Editing a nanobody against a UPF0102 protein

The target is the UPF0102 protein SAMN05421820_110175. Its site is a helical surface of charged and nonpolar side chains, bordered by loops and strands.

Target sequence: MALHNELGKRGEGIAREYLEDAGYRILNVNWKYARAEVDVIAEQGGKLIFVEVKTRTSIDYGHPEDFVDRKKEKQLEFASAAYIEMKNHQGEVRFDIIAIVFENKDLYKINHIEDAFWPS

Starting nanobody: QLQLVESGGGLVQPGGSLRLSCEASGFTVSNADTFWYRQAPGKQRELVAFIFGDDFTGYADSVKGRFTISRDNAKNTVYLQMNSLRPEDTAIYYCVTLIYLNGRPSFYWGKGTPVTVSS

Predicted starting complex, target first:
């Protein structure tokens, strides 16, 4: 538990830095709305991007249900709808996953999955 | 045409009960996520309860144990049963669903039904 919390915090920092280096503008980090949380909200070219950051070690990677957690997906849809309304955003919207897989404390790989899910 | 029509609001004494109804048109409530929000005068809208298409429900802490959300698929209607009402429950109650417009998640709001809890 404590190790996963520390990896999660490091992962969010890594994801934010990666997005900034890739030219995204960070709008919010750990944005909360009515018990839902969005890890990173970013903007690029008028497009609003809601990002879920996942951190893993190589042992934990790839559980088939990680992306299809219906409760989390519905919460993200709910939170994004609230954010879009509050900011009066009129442009495109995208949902991304940034997966960070730690090979050890100092070494990790980033997998940025653009348009990772489309809720229906 | 998509519509949400709330009804069942009114004046009630503290400790009383009301059942709000939200009748949907243009979509099927069994496949939709439905939310009840309320807004008291001078306050921001707040989530009260929700029911997802898979029957997962949730409640704000201020109403847990007193309010119950439910769905009648045959009538295409979502209900909010409000028991043990308090003056602080006074608000306009809105039925809300999540829809997609131009690939974006958006709230679609009903017109609201007023509830007044007063002696």
């Amino acid at each position: 538990m404590a190790l996963h919390n520390e990896l999660g915090k490091r992962g969010e920092g890594i994801a934010r830095e990666y997005l900034e280096d890739a030219g995204y503008r960070i709008l919010n980090v750990n944005w909360k709305y009515a018990r839902a949380e969005v890890d990173v909200i970013a903007e690029q070219g008028g497009k609003l991007i809601f990002v879920e950051v996942k951190t893993r070690t190589s042992i934990d990677y790839g559980h088939p249900e990680d992306f299809v957690d219906r409760k989390k997906e519905k919460q993200l849809e709910f939170a994004s709808a609230a954010y879009i309304e509050m900011k009066n955003h009129q442009g495109e919207v995208r949902f991304d996953i940034i997966a960070i897989v730690f090979e050890n404390k100092d070494l990790y790989k980033i997998n940025h999955i653009e348009d990772a899910f489309w809720p229906s | 045409q998509l519509q949400l029509v709330e009804s069942g609001g009114g004046l009630v004494q503290p400790g009383g009960s009301l059942r709000l109804s939200c009748e949907a048109s243009g979509f099927t409530v069994s496949n939709a996520d439905t939310f009840w929000y309320r807004q008291a005068p001078g306050k921001q809208r707040e989530l009260v309860a929700f029911i997802f298409g898979d029957d997962f429900t949730g409640y704000a802490d201020s109403v847990k144990g007193r309010f119950t959300i439910s769905r009648d698929n045959a009538k295409n209607t979502v209900y909010l049963q409000m028991n043990s009402l308090r003056p602080e429950d006074t608000a306009i109650y809105y039925c809300v669903t999540l829809i997609y417009l131009n690939g974006r998640p958006s709230f679609y709001w009903g017109k609201g039904t007023p509830v007044t809890v007063s002696s």

Residues are numbered sequentially along each chain, not by an antibody scheme. Every structure and binding change here is a computational prediction rather than a measurement. Each step edits the baseline, the best binder so far.

Problem: What happens on changing arginine 104 to asparagine in the binder's CDR3 loop?

Solution: The edit is predicted to impair binding and is dropped. Arg104 hydrogen-bonds to the backbone of target His89, Gln90 and Gly91 and rests against Gln90 and Val93. Asparagine probably cannot reproduce those bonds, and the variant has no reliable placement.

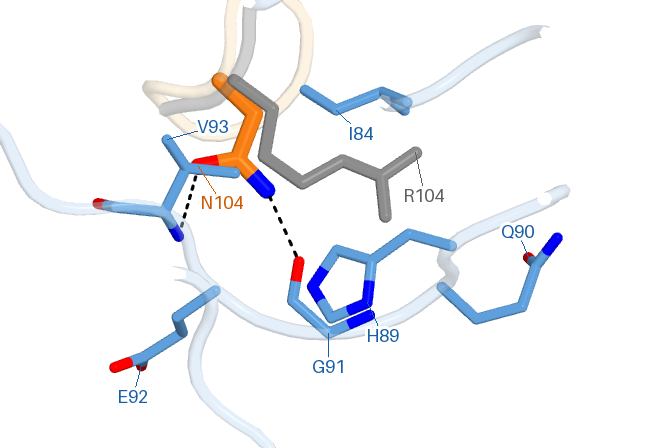
Arginine 104 (gray) to asparagine (orange), with target residues in blue, including His89, Gln90 and Gly91. Only one of the repeated predictions is pictured each time, with dashes for its possible hydrogen bonds; some don't hold up in repeat predictions, and the text doesn't count them.

Problem: What about arginine 104 to glutamine?

Solution: By the model, this variant is far less likely to bind, and its position is uncertain. Glutamine is longer than asparagine, but extra reach with a neutral amide apparently cannot replace arginine's hold on the target loop.

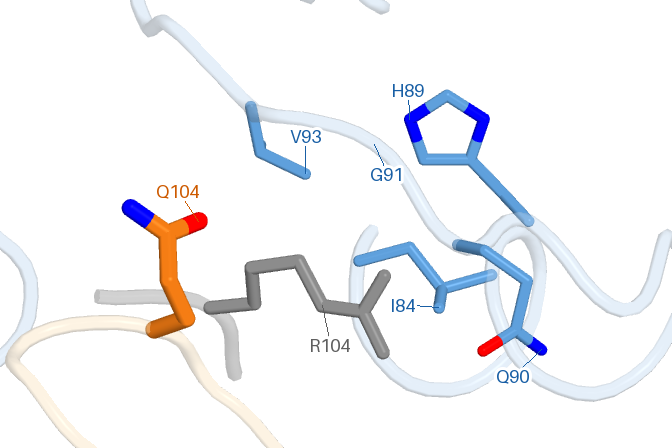
Arginine 104 to glutamine, near target His89, Gln90 and Gly91.

Problem: How do leucine 98 to lysine and tyrosine 100 to phenylalanine fare together in CDR3?

Solution: The pair is predicted to impair binding severely and is discarded. Both original residues lie against target Glu77, to which Tyr100 also hydrogen-bonds. No convincing complex emerges, and either the lost hydroxyl or the added charge could be responsible.

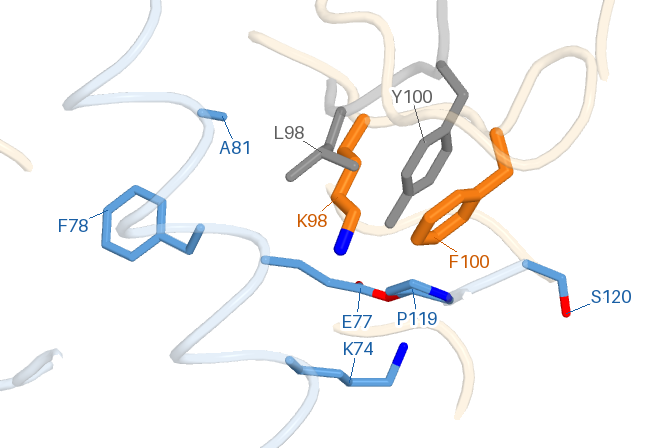
Leucine 98 to lysine and tyrosine 100 to phenylalanine, overlaid on the baseline pose near target Glu77 and Pro119.

Problem: What does tyrosine 59 to glutamine do in CDR2?

Solution: Predicted binding is essentially unchanged, so the baseline stands. Tyr59 only grazes target Arg35, and glutamine makes no lasting contact, suggesting a peripheral position. Binder Phe52 gains contact with target Phe78, without evident benefit.

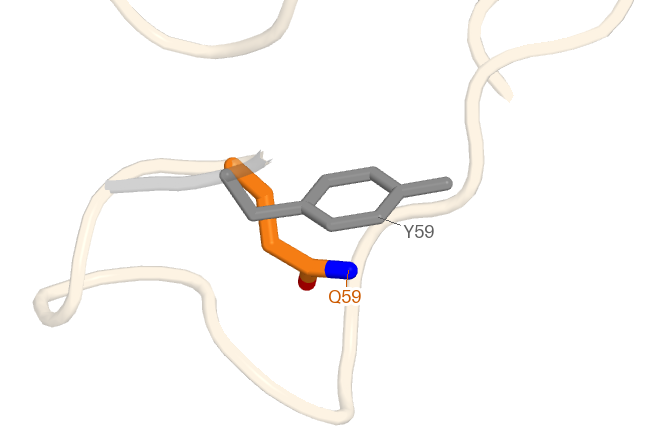
Tyrosine 59 to glutamine, with the old binder overlaid on the new pose.

Problem: Back in CDR3, how does arginine 104 to methionine compare?

Solution: Binding becomes much less likely, by the model, with no dependable pose. Methionine is long and flexible but cannot donate side-chain hydrogen bonds to the target backbone. All three replacements point to a need for arginine's charged guanidinium group, and Arg104 stays.

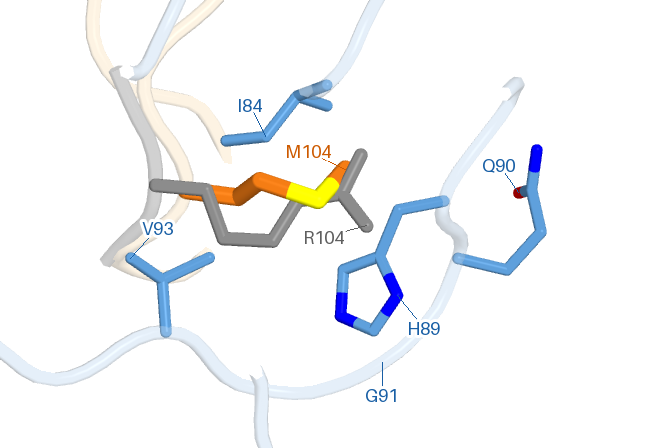
Arginine 104 to methionine, near target Gln90, Gly91 and Val93.

Problem: What follows from phenylalanine 35 to valine in CDR1?

Solution: This is predicted to impair binding greatly, so Phe35 remains. Its ring meets target Phe78 on the helix. The variant cannot be placed with confidence, perhaps because valine is too short to preserve that nonpolar contact.

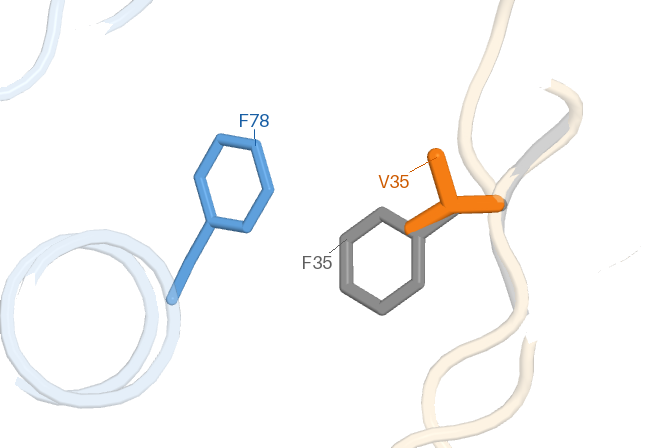
Phenylalanine 35 to valine, overlaid on the baseline pose beside target Phe78.

Problem: And phenylalanine 107 to valine in CDR3?

Solution: The model finds this variant less likely to bind, and it is set aside. Phe107 covers target Phe78, Ala81 and Ala82, where the small alanines leave room for a ring. Valine probably covers less, though its pose is unresolved.

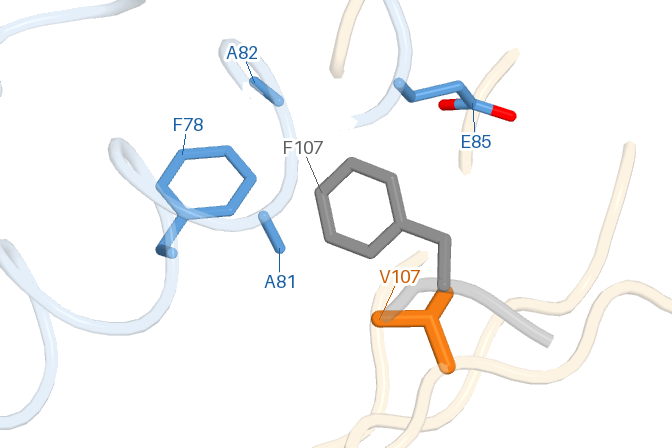
Phenylalanine 107 to valine, overlaid on the baseline pose near target Phe78, Ala81 and Ala82.

Problem: What is the effect of proline 105 to alanine, also in CDR3?

Solution: Alanine is predicted to impair binding and is not kept. Pro105 nestles against target Ser80, Ala81, Ile84 and Phe95. No clear arrangement emerges with alanine, which may sacrifice both this fit and proline's stiffening of the loop.

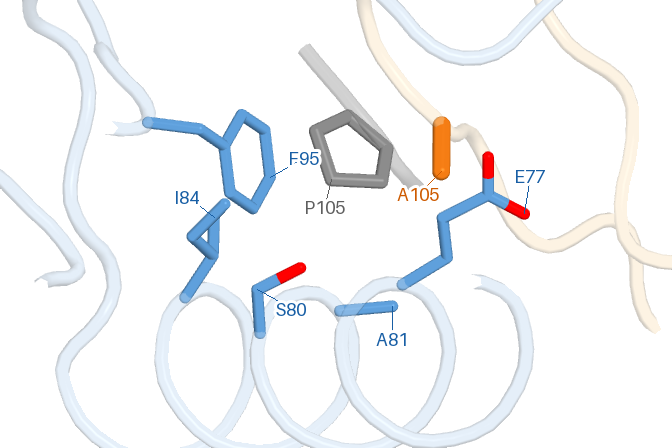
Proline 105 to alanine, overlaid on the baseline pose near target Ser80, Ala81 and Ile84.

Problem: How about proline 105 to tryptophan?

Solution: The variant is far less likely to bind, by the model, and lacks a trustworthy pose. Tryptophan may crowd the target helix where proline sits closely. With smaller and larger replacements both disfavored, proline's shape seems to matter, and it stays.

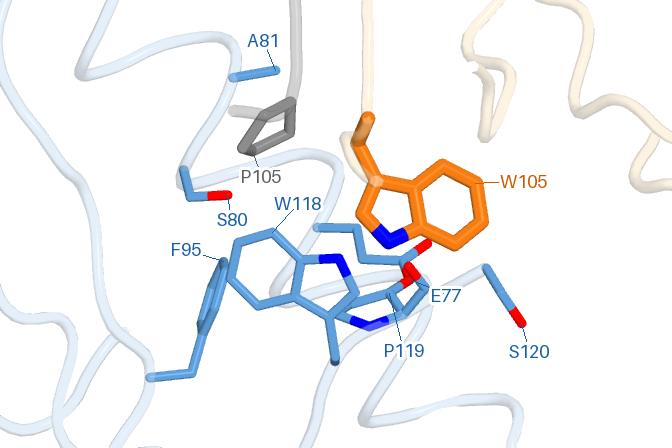
Proline 105 to tryptophan, overlaid on the baseline pose near target Ser80, Phe95 and Trp118.

Problem: What comes of glycine 53 to aspartate with phenylalanine 56 to glutamate in CDR2?

Solution: Together they are predicted to improve binding, and both enter the baseline. Gly53 scarcely reaches target Lys74, whereas Asp53 forms salt bridges with Arg70 and Lys74. Glu56 lies against target Lys71, as Phe56 does, while binder Pro105 loses contact with target Phe95. Acidic side chains plausibly suit this basic patch, but neither edit can be credited alone.

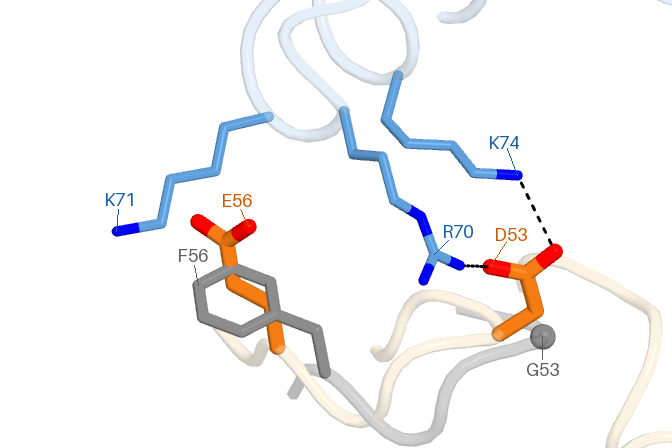
Glycine 53 to aspartate and phenylalanine 56 to glutamate, near target Arg70, Lys71 and Lys74.

Problem: How does this baseline respond to phenylalanine 107 to tyrosine?

Solution: The edit is predicted to impair binding sharply and is rejected. Tyrosine adds only a hydroxyl, which may be too bulky or polar for target Phe78, Ala81 and Ala82. Without a reliable structure, that explanation is tentative.

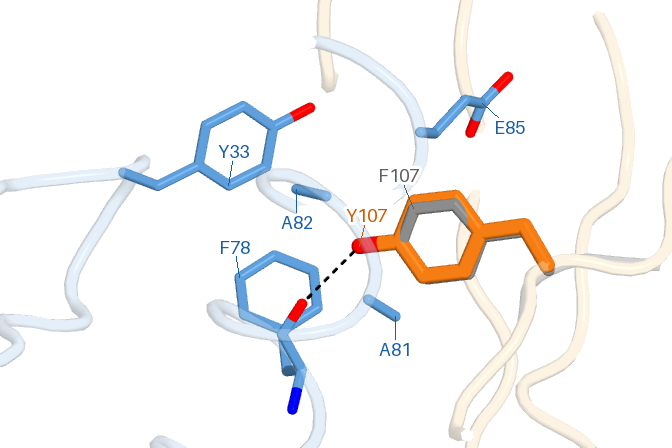
Phenylalanine 107 to tyrosine, near target Phe78, Ala81 and Ala82.

Problem: What results from tyrosine 100 to asparagine with phenylalanine 107 to arginine?

Solution: The modelled variant is much less likely to bind, and neither edit is retained. It loses the ring against target Glu77 and puts a charge where Phe107 meets nonpolar target surface. Its placement is doubtful, and the two effects cannot be separated.

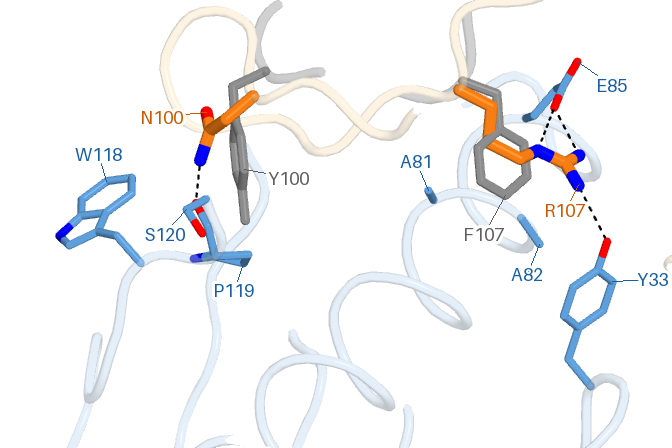
Tyrosine 100 to asparagine and phenylalanine 107 to arginine, near target Ala81, Ala82 and Pro119.

Problem: What does aspartate 54 to tyrosine do in CDR2?

Solution: It is predicted to improve binding and joins the baseline. Asp54 has no persistent target contact, but Tyr54 lies against target Lys71 and Lys74, probably using their hydrocarbon stems. Binder Phe52 also gains contact with target Gln75, and binder Glu56 a salt bridge with target Arg35, while binder Leu98 leaves target Ala81.

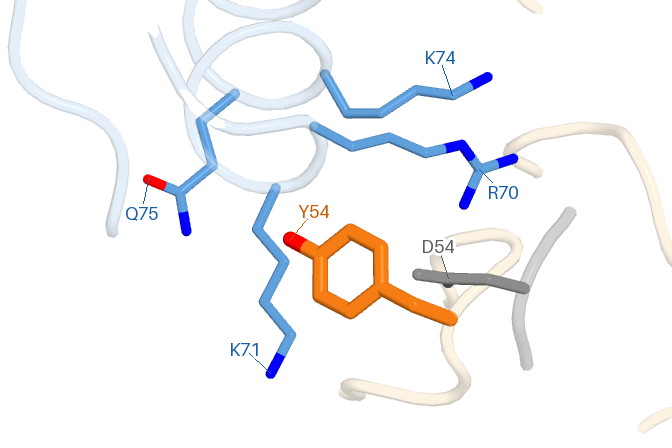
Aspartate 54 to tyrosine, near target Arg70, Lys71 and Lys74.

Problem: What about tyrosine 54 to serine?

Solution: Serine makes binding less likely, by the model, so Tyr54 stays. The contacts with target Lys71 and Lys74 disappear, although binder Leu98 regains target Ala81. Like aspartate, serine seems too small to engage the lysines.

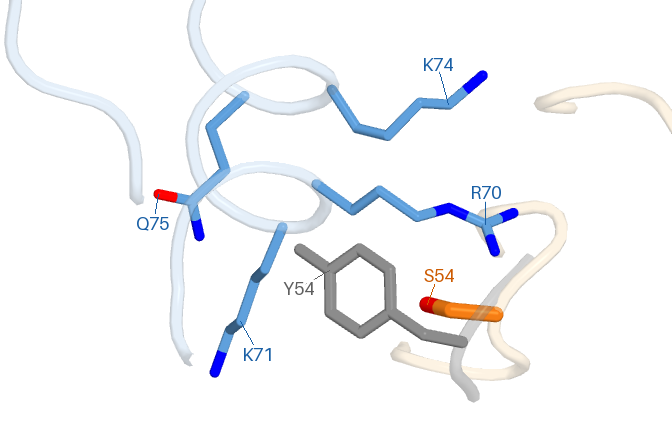
Tyrosine 54 to serine, near target Arg70, Lys71 and Lys74.

Problem: How does aspartate 33 to tryptophan fare in CDR1?

Solution: It is predicted to impair binding heavily and is dropped. Asp33 forms a salt bridge with target Lys74, despite lying near the similarly charged Glu77. Tryptophan removes the charge and adds bulk, and either could explain why no well-defined complex appears.

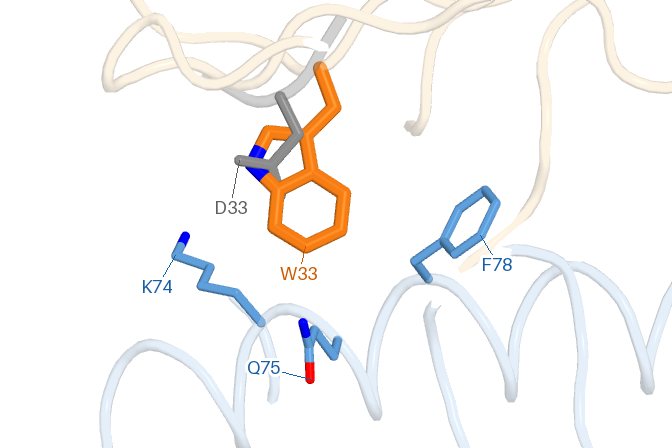
Aspartate 33 to tryptophan, near target Lys74, Gln75 and Phe78.

Problem: What happens with phenylalanine 52 to tyrosine in CDR2?

Solution: The variant is more likely to bind, by the model, and becomes the baseline. Phe52 touches target Lys74, Gln75 and Phe78, whereas Tyr52 keeps only Lys74. Binder Tyr54 shifts from target Lys71 to Arg70, and binder Glu56 from target Arg35 to Lys71. Binder Leu47 gains target Ala34, while binder Phe50 loses target Arg35. These mixed changes do not clearly explain the gain.

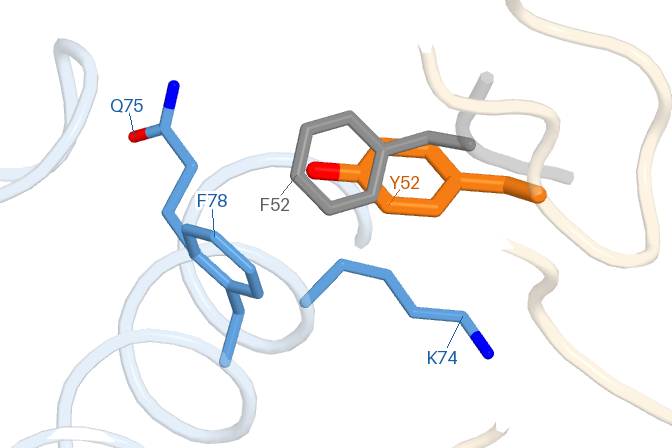
Phenylalanine 52 to tyrosine, near target Lys74, Gln75 and Phe78.

Problem: What is the effect of phenylalanine 107 to leucine?

Solution: Leucine is predicted to impair binding greatly and is not adopted. It still touches target Phe78 and Ala81 but misses Ala82. Elsewhere, binder Trp109 loses its hydrogen bond to target Glu85, binder Asp61 its salt bridge with target Arg35, and binder Arg104 its contact with target Ile84. Being nonpolar seems insufficient here without phenylalanine's shape.

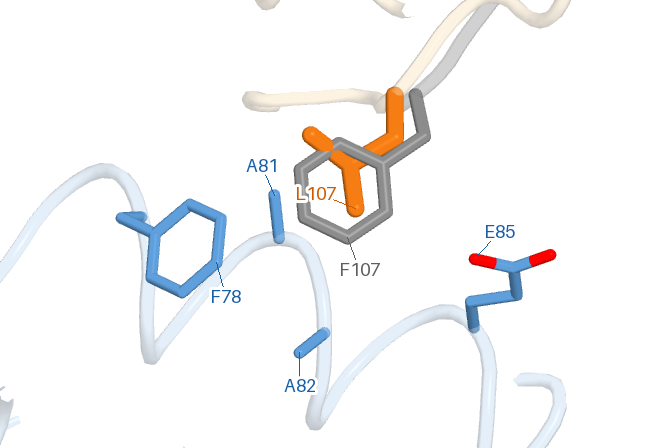
Phenylalanine 107 to leucine, near target Phe78, Ala81, Ala82 and Glu85.

The best design overall carries glycine 53 to aspartate, phenylalanine 56 to glutamate, aspartate 54 to tyrosine and phenylalanine 52 to tyrosine. Its interface is confidently predicted, and by the model it is far more likely to bind than the start.

Final nanobody: QLQLVESGGGLVQPGGSLRLSCEASGFTVSNADTFWYRQAPGKQRELVAFIYDYDETGYADSVKGRFTISRDNAKNTVYLQMNSLRPEDTAIYYCVTLIYLNGRPSFYWGKGTPVTVSS

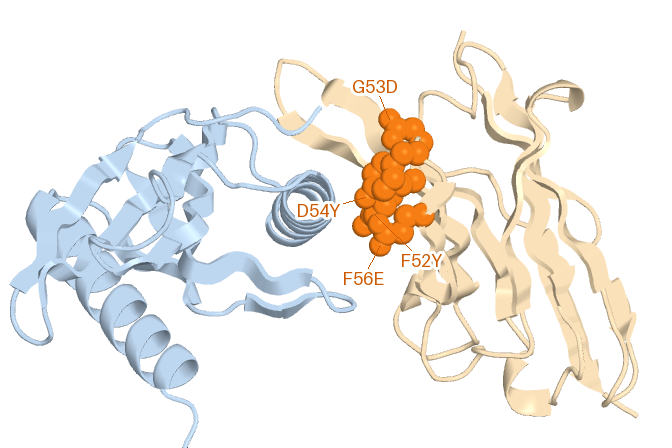
The final complex, with the target pale blue, the binder pale orange and side chains that differ from the start as orange spheres.

The predictions favor a binder that fits the nonpolar helix face around target Phe78, Ala81 and Ile84 closely, using phenylalanine at 35 and 107 and proline at 105. They also favor arginine at 104, reaching the backbone of the neighboring target loop. Facing target Arg70, Lys71 and Lys74, the preferred binder mixes acids and aromatic rings: Asp33, the jointly tested Asp53 and Glu56, and tyrosines at 52 and 54. Binder Leu98 and Tyr100 seem worth keeping against target Glu77, though they are only edited in combinations.

The predictions argue against neutral substitutes at binder position 104, small side chains at 35 or 54, tryptophan at 33, and alanine or tryptophan at 105. At 107, they disfavor even replacements as conservative as tyrosine and leucine.